A protein surface crowded with charged side chains is a difficult place to bind. Its lysines, arginines and aspartates are well solvated, and a binder that covers them must replace the water they lose while also fitting the nonpolar groups between them. The site considered here, on an XRE family transcriptional regulator from Pedobacter, is of this kind: a basic loop leads into a short polar helix, followed by a loop bearing aromatic and aliphatic side chains. The binder is a nanobody (VHH) of 121 residues. All structures and outcomes below come from computational prediction, and real binding may differ.

Target sequence: MKYKEMKLTFGQKFVLLRQIADRTEAETALLLKKRLDSYLKHEADFLYPTEALLRRTASLYGLSYQELLEFGEFD

Starting nanobody sequence: DVQLQESGGGSVQAGGSLTLSCTASGLVSGIDLMGWYRQAPGKERELIATINSGGIPKYKDSVQGRFIITRDNTGDNTKSTVTLQMNRLKPEDTAVYYCNTDNQERDESTWGQGTRVTVSS

This is the structural model for those sequences.
């Protein structure tokens, strides 16, 4: 039984959600009210997101916070 | 505000080593990440190595195993220093290297002035 073994890193979640929405990195950073250079660090897994960023990201993509955390985790 | 002072760099032959240093001062307690970007002539600036506040490094694949980033966590809370040990340098490592900091809470990023590294064949 898998216990919180994540199939996707947060960076991978950021990339996939952005690609599904058909947006550029710059457009996404703007919508998240983040500097582009910092946002790119998140997509590349160089910078771990804060809870506040995760909640704003969930809102951007029409997900609850829990749905974002589970995105790509269990099918 | 954060101020960055970079040092190191210069010219070496392929196979050589160099060490870059970056010292952040000012509002350093909020820095989540420090690291280096590099920009070769005619190319986009690229992130190559970072180290977080917990001392955990990450590397771009092209430098993994050759470059080592370390962070000095001394008791001096007014400064934070990172070093980049660059080993087995190749001509394609020729670039201007920029130290960078990130503070997520303030959504602030600070850039160094750039340090030139030239690797001749």
């Amino acid at each position: 039984m898998k216990y919180k073994e994540m199939k996707l890193t947060f960076g991978q979640k950021f990339v996939l959600l952005r690609q599904i929405a058909d947006r550029t990195e710059a457009e996404t950073a703007l919508l998240l009210k983040k500097r582009l250079d910092s946002y790119l660090k998140h997509e590349a897994d160089f910078l771990y997101p804060t809870e506040a960023l995760l909640r704003r990201t969930a809102s951007l993509y029409g997900l609850s916070y829990q749905e974002l955390l589970e995105f790509g985790e269990f099918d | 505000d954060v101020q960055l002072q970079e040092s190191g760099g210069g010219s070496v032959q392929a196979g050589g080593s160099l060490t870059l240093s970056c010292t952040a001062s000012g509002l350093v307690s909020g820095i989540d990440l420090m690291g280096w970007y590099r920009q070769a002539p005619g190319k986009e600036r690229e992130l190559i190595a970072t180290i977080n506040s917990g001392g955990i490094p990450k590397y771009k694949d092209s430098v993994q195993g050759r470059f080592i980033i370390t962070r000095d966590n001394t008791g001096d809370n007014t400064k934070s220093t990172v070093t980049l040990q660059m080993n087995r340098l190749k001509p394609e490592d020729t670039a201007v290297y920029y130290c960078n900091t990130d503070n997520q809470e303030r959504d602030e990023s600070t850039w160094g002035q750039g340090t030139r590294v030239t690797v001749s064949s």

Residues are numbered sequentially along each chain, without an antibody numbering scheme. Both chains have an L47 and a T50.

In the starting model, the binder's CDR3 reaches across the site. Its D107 lies against target K34 and R35, its S109 hydrogen-bonds to target D37, and its Q104 reaches target H42 and the loop beyond. Binder L33, Y37, N100 and D102 gather around target K41, while binder L47, T50 and K58 touch target F46. Each variant carries one substitution in the binder and is compared with the incumbent, the best design up to that point.

According to the structural model, S109V in CDR3 greatly increases binding to the target. The serine rests against target R35 and hydrogen-bonds to target D37, whereas valine gives up that bond and makes van der Waals contact with both residues. Binder W111 now hydrogen-bonds to D37, and binder D102 no longer sits close to that like charge, although binder L33 loses touch with target K41. A plausible reading is that valine fits the nonpolar portions of the charged side chains while the carboxylate finds another partner. This variant becomes the incumbent.

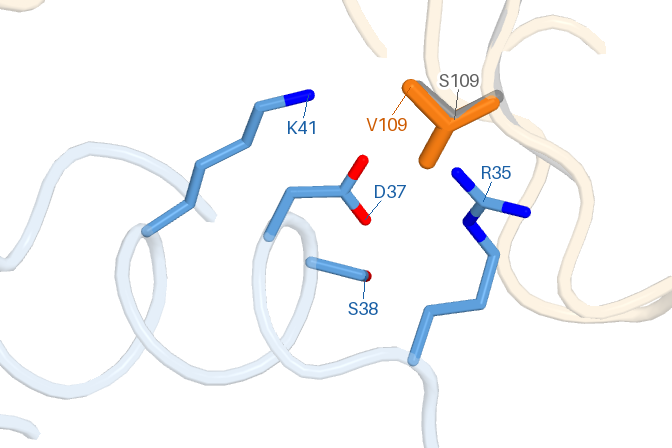
S109V beside target R35, D37, S38 and K41, with the old side chain in gray, the new one in orange and target residues in blue. Only one of the repeated predictions is pictured each time, with dashes for its possible hydrogen bonds; the text follows the consensus of the predictions, so the two can differ.

Predicted binding under L33V, in CDR1, is improved. In the incumbent the leucine touches only target L47, but the shorter valine touches target K41 as well. The binder's framework L47 also comes into contact with K41. A smaller side chain can thus make a fuller interface, presumably by letting the surfaces settle together. V33 is carried forward alongside V109.

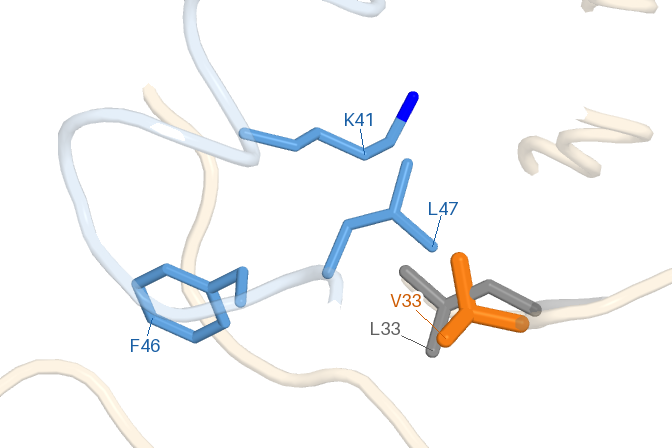
L33V with target K41, F46 and L47.

With T50S in CDR2, computed binding is worse than that of the incumbent. Threonine and serine both lie against target F46, so the pattern of contacts does not explain the difference. The missing methyl group may leave the aromatic ring less well covered. The binder keeps its threonine.

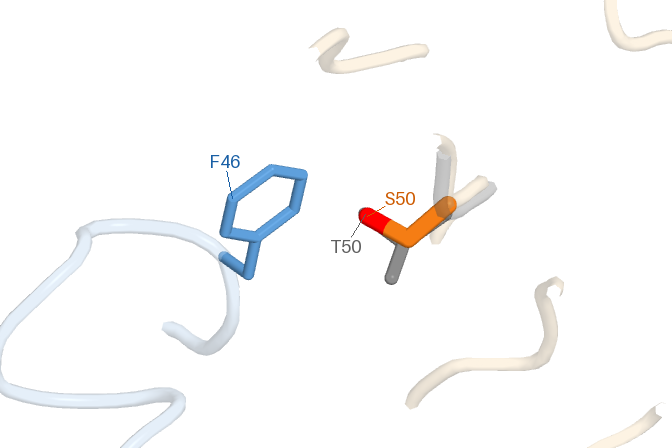
T50S next to target F46.

The expected outcome of Q104W in CDR3 is a large loss of binding. The glutamine hydrogen-bonds to target H42 and to the backbone of target Y48, and lies against target L47 and T50. With tryptophan, the model cannot place the binder reliably, so no new contacts can be described. A rigid indole is probably a poor replacement for a slender amide that both donates and accepts hydrogen bonds. Q104 stays.

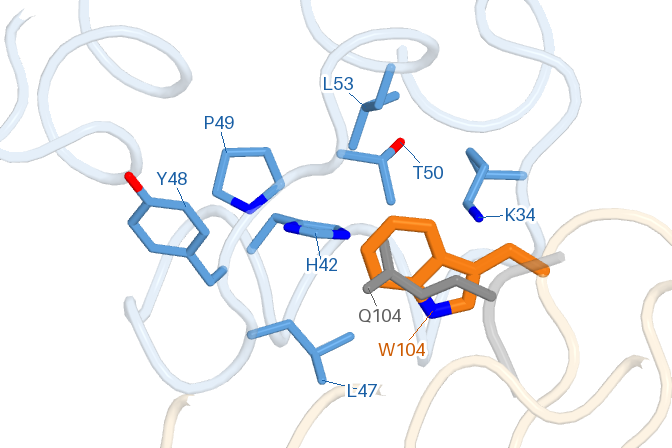
Q104W among target K34, H42, L47, Y48, P49, T50 and L53.

For N100F, also in CDR3, predicted affinity is lower than the incumbent's. Asparagine hydrogen-bonds to target K41, while phenylalanine merely leans against it. Binder V33 and D102 lose their nonpolar contact with that lysine, and the bond from binder W111 to target D37 disappears. The ring seems to remove an acceptor from the ammonium group and disturb its other neighbours, and it is not adopted.

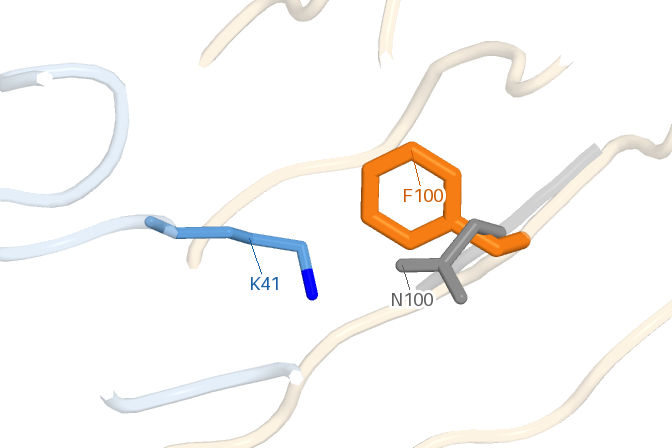
N100F beside target K41.

In silico, the affinity of the CDR3 variant D107N improves over that of the incumbent. The aspartate touches target K34 and R35 and hydrogen-bonds to the R35 backbone, but its salt bridge to K34 in the starting model is already absent by this stage. Asparagine keeps the K34 contact and bonds to the backbone of both target K33 and R35. An acid might seem the natural partner for a basic loop, yet an amide can donate to backbone carbonyls as a carboxylate cannot, which may account for the gain. N107 joins V33 and V109 in the incumbent.

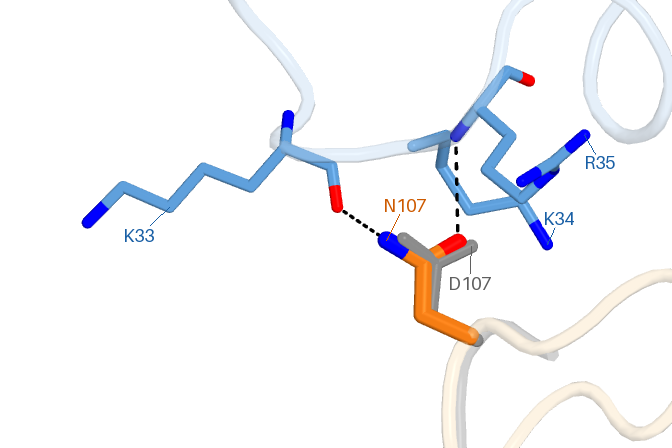
D107N against target K33, K34 and R35.

The model indicates that V109I decreases binding. Isoleucine retains the valine's contacts with target R35 and D37 and extends to target S38. Elsewhere, binder L47 and D102 lose their close fit against target K41, and binder W111 loses its bond to D37. The extra carbon appears to gain a local contact at the cost of shifting the rest of the interface. Valine is retained.

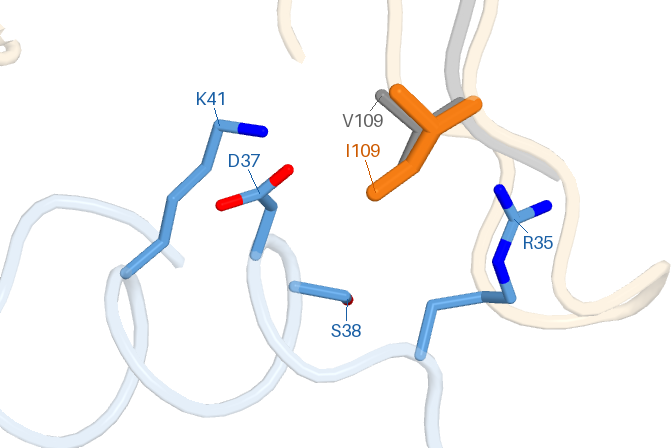
V109I with target R35, D37, S38 and K41.

Modelled binding under V33W is severely impaired. Like valine, tryptophan touches target K41 and L47. It adds a hydrogen bond to the backbone of target F46, and binder K58 gains one to the backbone of target D45. However, binder Y37 loses a hydrogen bond it has by now formed with K41, and binder L47 and D102 no longer nestle against that lysine. Since leucine also fares worse than valine here, bulk at position 33 probably disrupts the fit around K41. V33 remains.

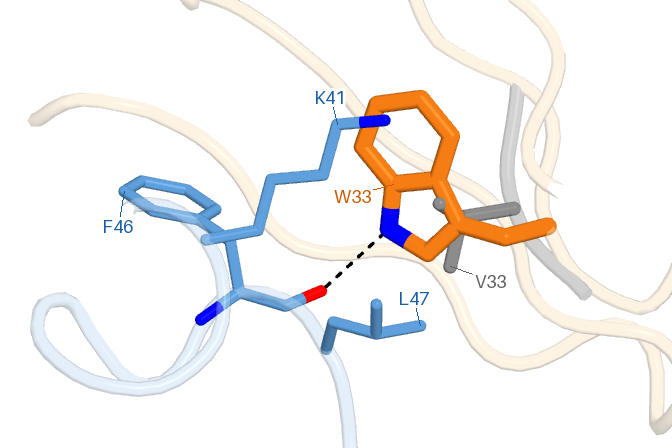
V33W near target K41, F46 and L47.

After the reversion V109S, predicted binding is worse than that of the incumbent. Serine again touches target R35 and recovers its hydrogen bond to target D37, while binder L47 loses contact with target K41. The preference for valine therefore persists with V33 and N107 present, and it is kept. An exposed hydrogen bond may be worth little when water can supply the same interaction.

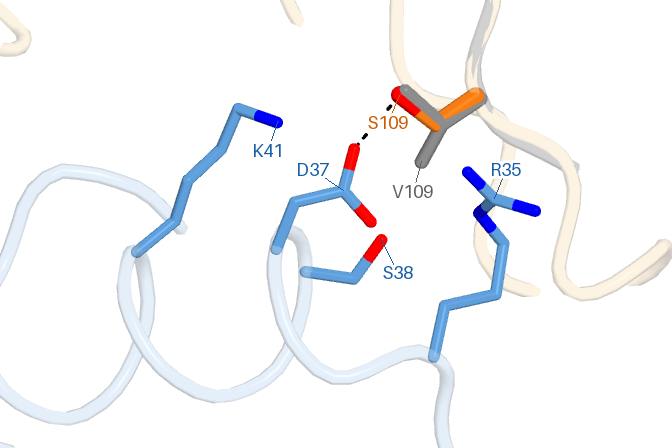
V109S beside target R35, D37, S38 and K41.

The computed outcome of Q104V is a steep loss of binding, and no dependable arrangement of the complex emerges. Valine is short and cannot reproduce the glutamine's hydrogen bonds to target H42 and the Y48 backbone. Excess bulk alone is therefore unlikely to be what this position objects to. The incumbent is unchanged.

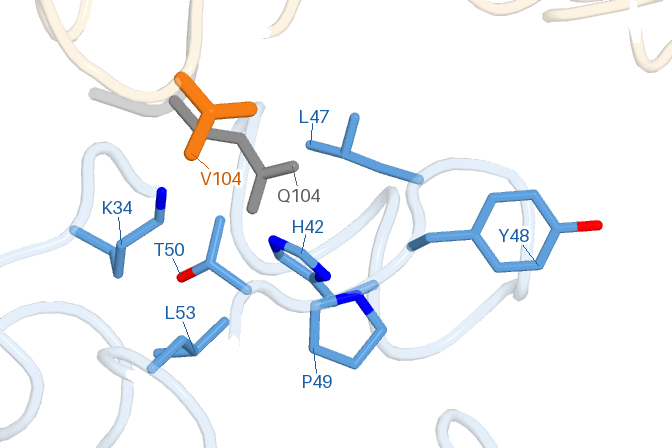
Q104V among target K34, H42, L47, Y48, P49, T50 and L53.

The variant N107Q has a lower expected affinity than the incumbent. Glutamine keeps the bond to the backbone of target K33 but loses the bond to target R35 and the contact with target K34. Binder W111 also lets go of target D37. The functional group is the same, so the added methylene probably carries the amide past the spot where it can bridge the loop. Asparagine stays.

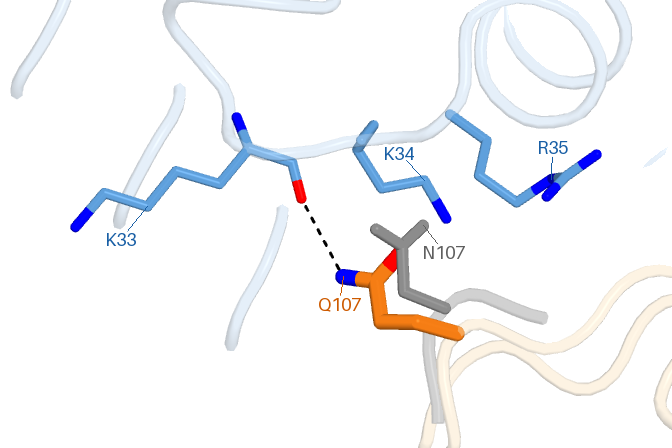
N107Q against target K33, K34 and R35.

In silico, affinity declines sharply with Q104L, which leaves the binder's position on the target uncertain. Leucine is close to glutamine in size and could in principle lie against target L47 and T50, but it offers nothing to target H42 or the Y48 backbone. This strengthens the inference that the amide itself matters. The substitution is set aside.

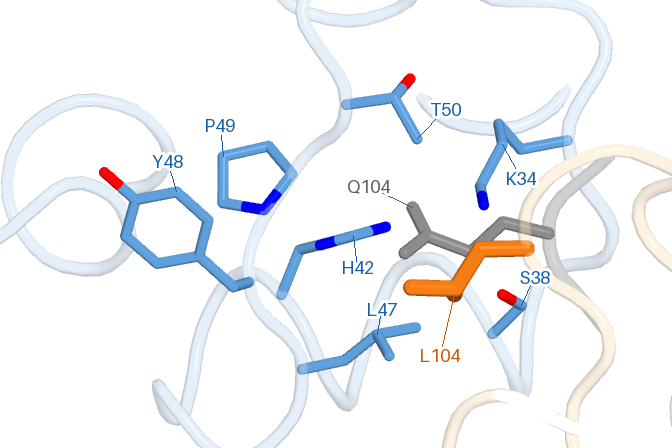
Q104L, laid onto the earlier design's pose, with target K34, S38, H42, L47, Y48, P49 and T50.

According to the model, Q104F greatly decreases binding, again without a trustworthy structure for the complex. An aromatic ring might be thought to suit the nearby target H42 and Y48, but the glutamine engages them through hydrogen bonds that phenylalanine cannot supply. Hydrophobic side chains small and large all fall well short here, and Q104 is retained.

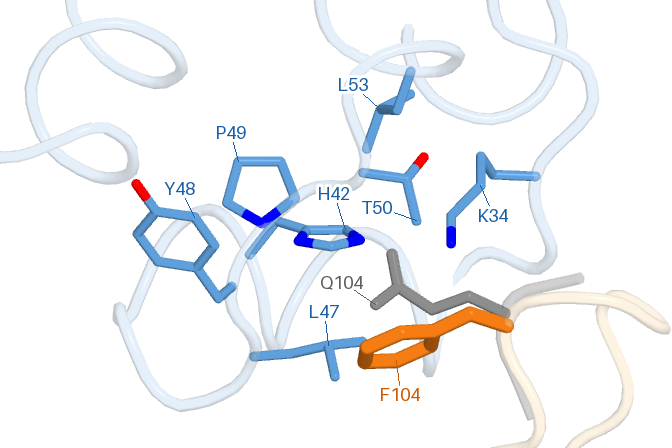
Q104F, laid onto the earlier design's pose, with target K34, H42, L47, Y48, P49, T50 and L53.

Predicted binding under Y59I, in CDR2, is essentially preserved. Tyrosine and isoleucine each only graze target F46, which fits a peripheral position where the identity of the side chain counts for little. With no clear gain, the incumbent keeps Y59.

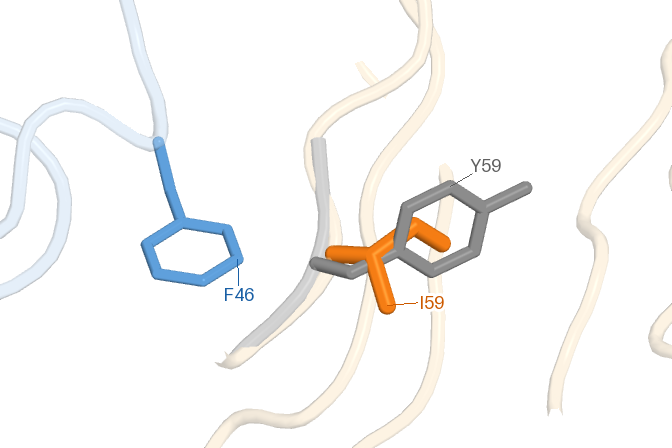
Y59I near target F46.

After D102L in CDR3, modelled binding is far worse than that of the incumbent. The aspartate hydrogen-bonds to target S38, lies along target K41 and forms a salt bridge with it. The leucine variant cannot be positioned with any assurance. Unlike the aspartate replaced at position 107, this one has a charged partner in the incumbent, and removing it probably leaves that lysine poorly compensated. D102 stays.

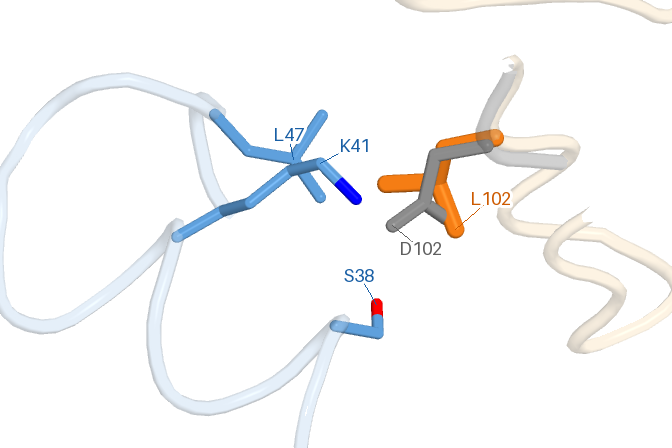
D102L, laid onto the earlier design's pose, with target S38, K41 and L47.

The expected outcome of D32N in CDR1 is a loss of binding. Either residue makes only glancing contact with target L47, so the contacts offer no explanation. A longer-range attraction to this basic site or an effect on the shape of CDR1 is conceivable, but neither is established. The aspartate is kept.

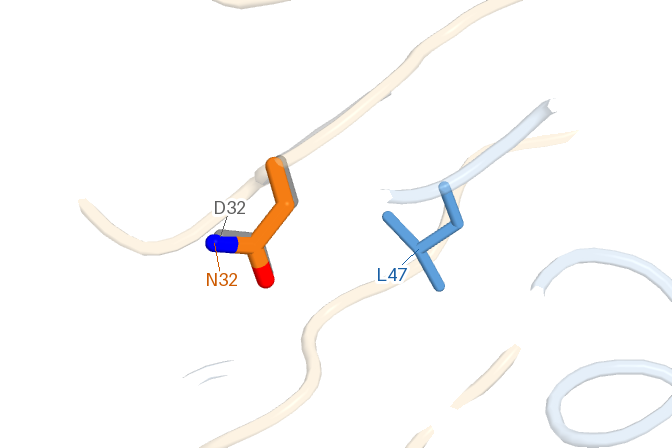
D32N near target L47.

For V109N, computed affinity is much lower than the incumbent's. Asparagine still touches target R35, but it loses the valine's contact with target D37 and makes no hydrogen bond in return. Binder D102 gains contact with target L47, while the binder's own L47 loses contact with target K41. Taken with serine and isoleucine, this suggests that position 109 needs a side chain both nonpolar and compact. V109 remains.

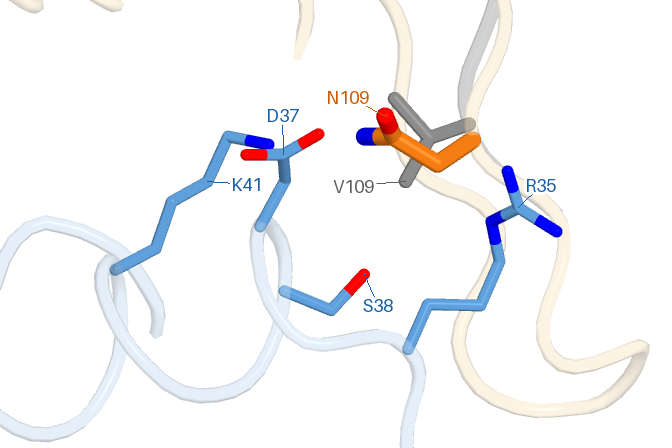
V109N with target R35, D37, S38 and K41.

The best design overall is L33V/D107N/S109V. It is predicted to bind far better than the starting nanobody, and its interface is modelled with confidence.

Final nanobody sequence: DVQLQESGGGSVQAGGSLTLSCTASGLVSGIDVMGWYRQAPGKERELIATINSGGIPKYKDSVQGRFIITRDNTGDNTKSTVTLQMNRLKPEDTAVYYCNTDNQERNEVTWGQGTRVTVSS

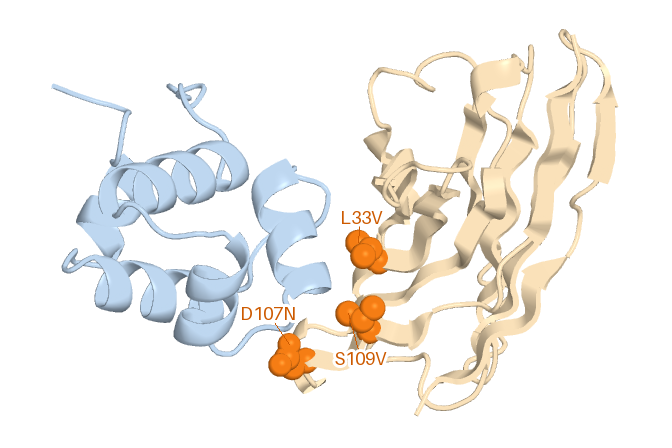
The whole final complex, with the target in pale blue, the binder in pale orange and the side chains that differ from the start as orange spheres.

For this target, the predictions favor precisely placed polar groups flanked by small nonpolar side chains. Target K41 is best served by a ring of binder partners: a carboxylate at 102, which also bonds to target S38, hydrogen bonds from N100 and Y37, and close contact from V33 and framework L47. Binder position 104 calls for glutamine to link target H42 with the Y48 backbone. The target's basic K33 to R35 loop prefers a short, neutral amide at binder position 107 that engages its backbone. Valine at 109 suits target R35 and D37, with binder W111 bonding to the carboxylate. At target F46, binder threonine 50 is favored over serine, whereas position 59 tolerates isoleucine.

The same predictions argue against hydrophobic replacements at binder positions 100, 102 and 104, larger side chains at 33, 107 and 109, polar ones at 109, and exchanging D32 for asparagine. A new contact at the substituted position is worth little in these models if it loosens the arrangement around target K41.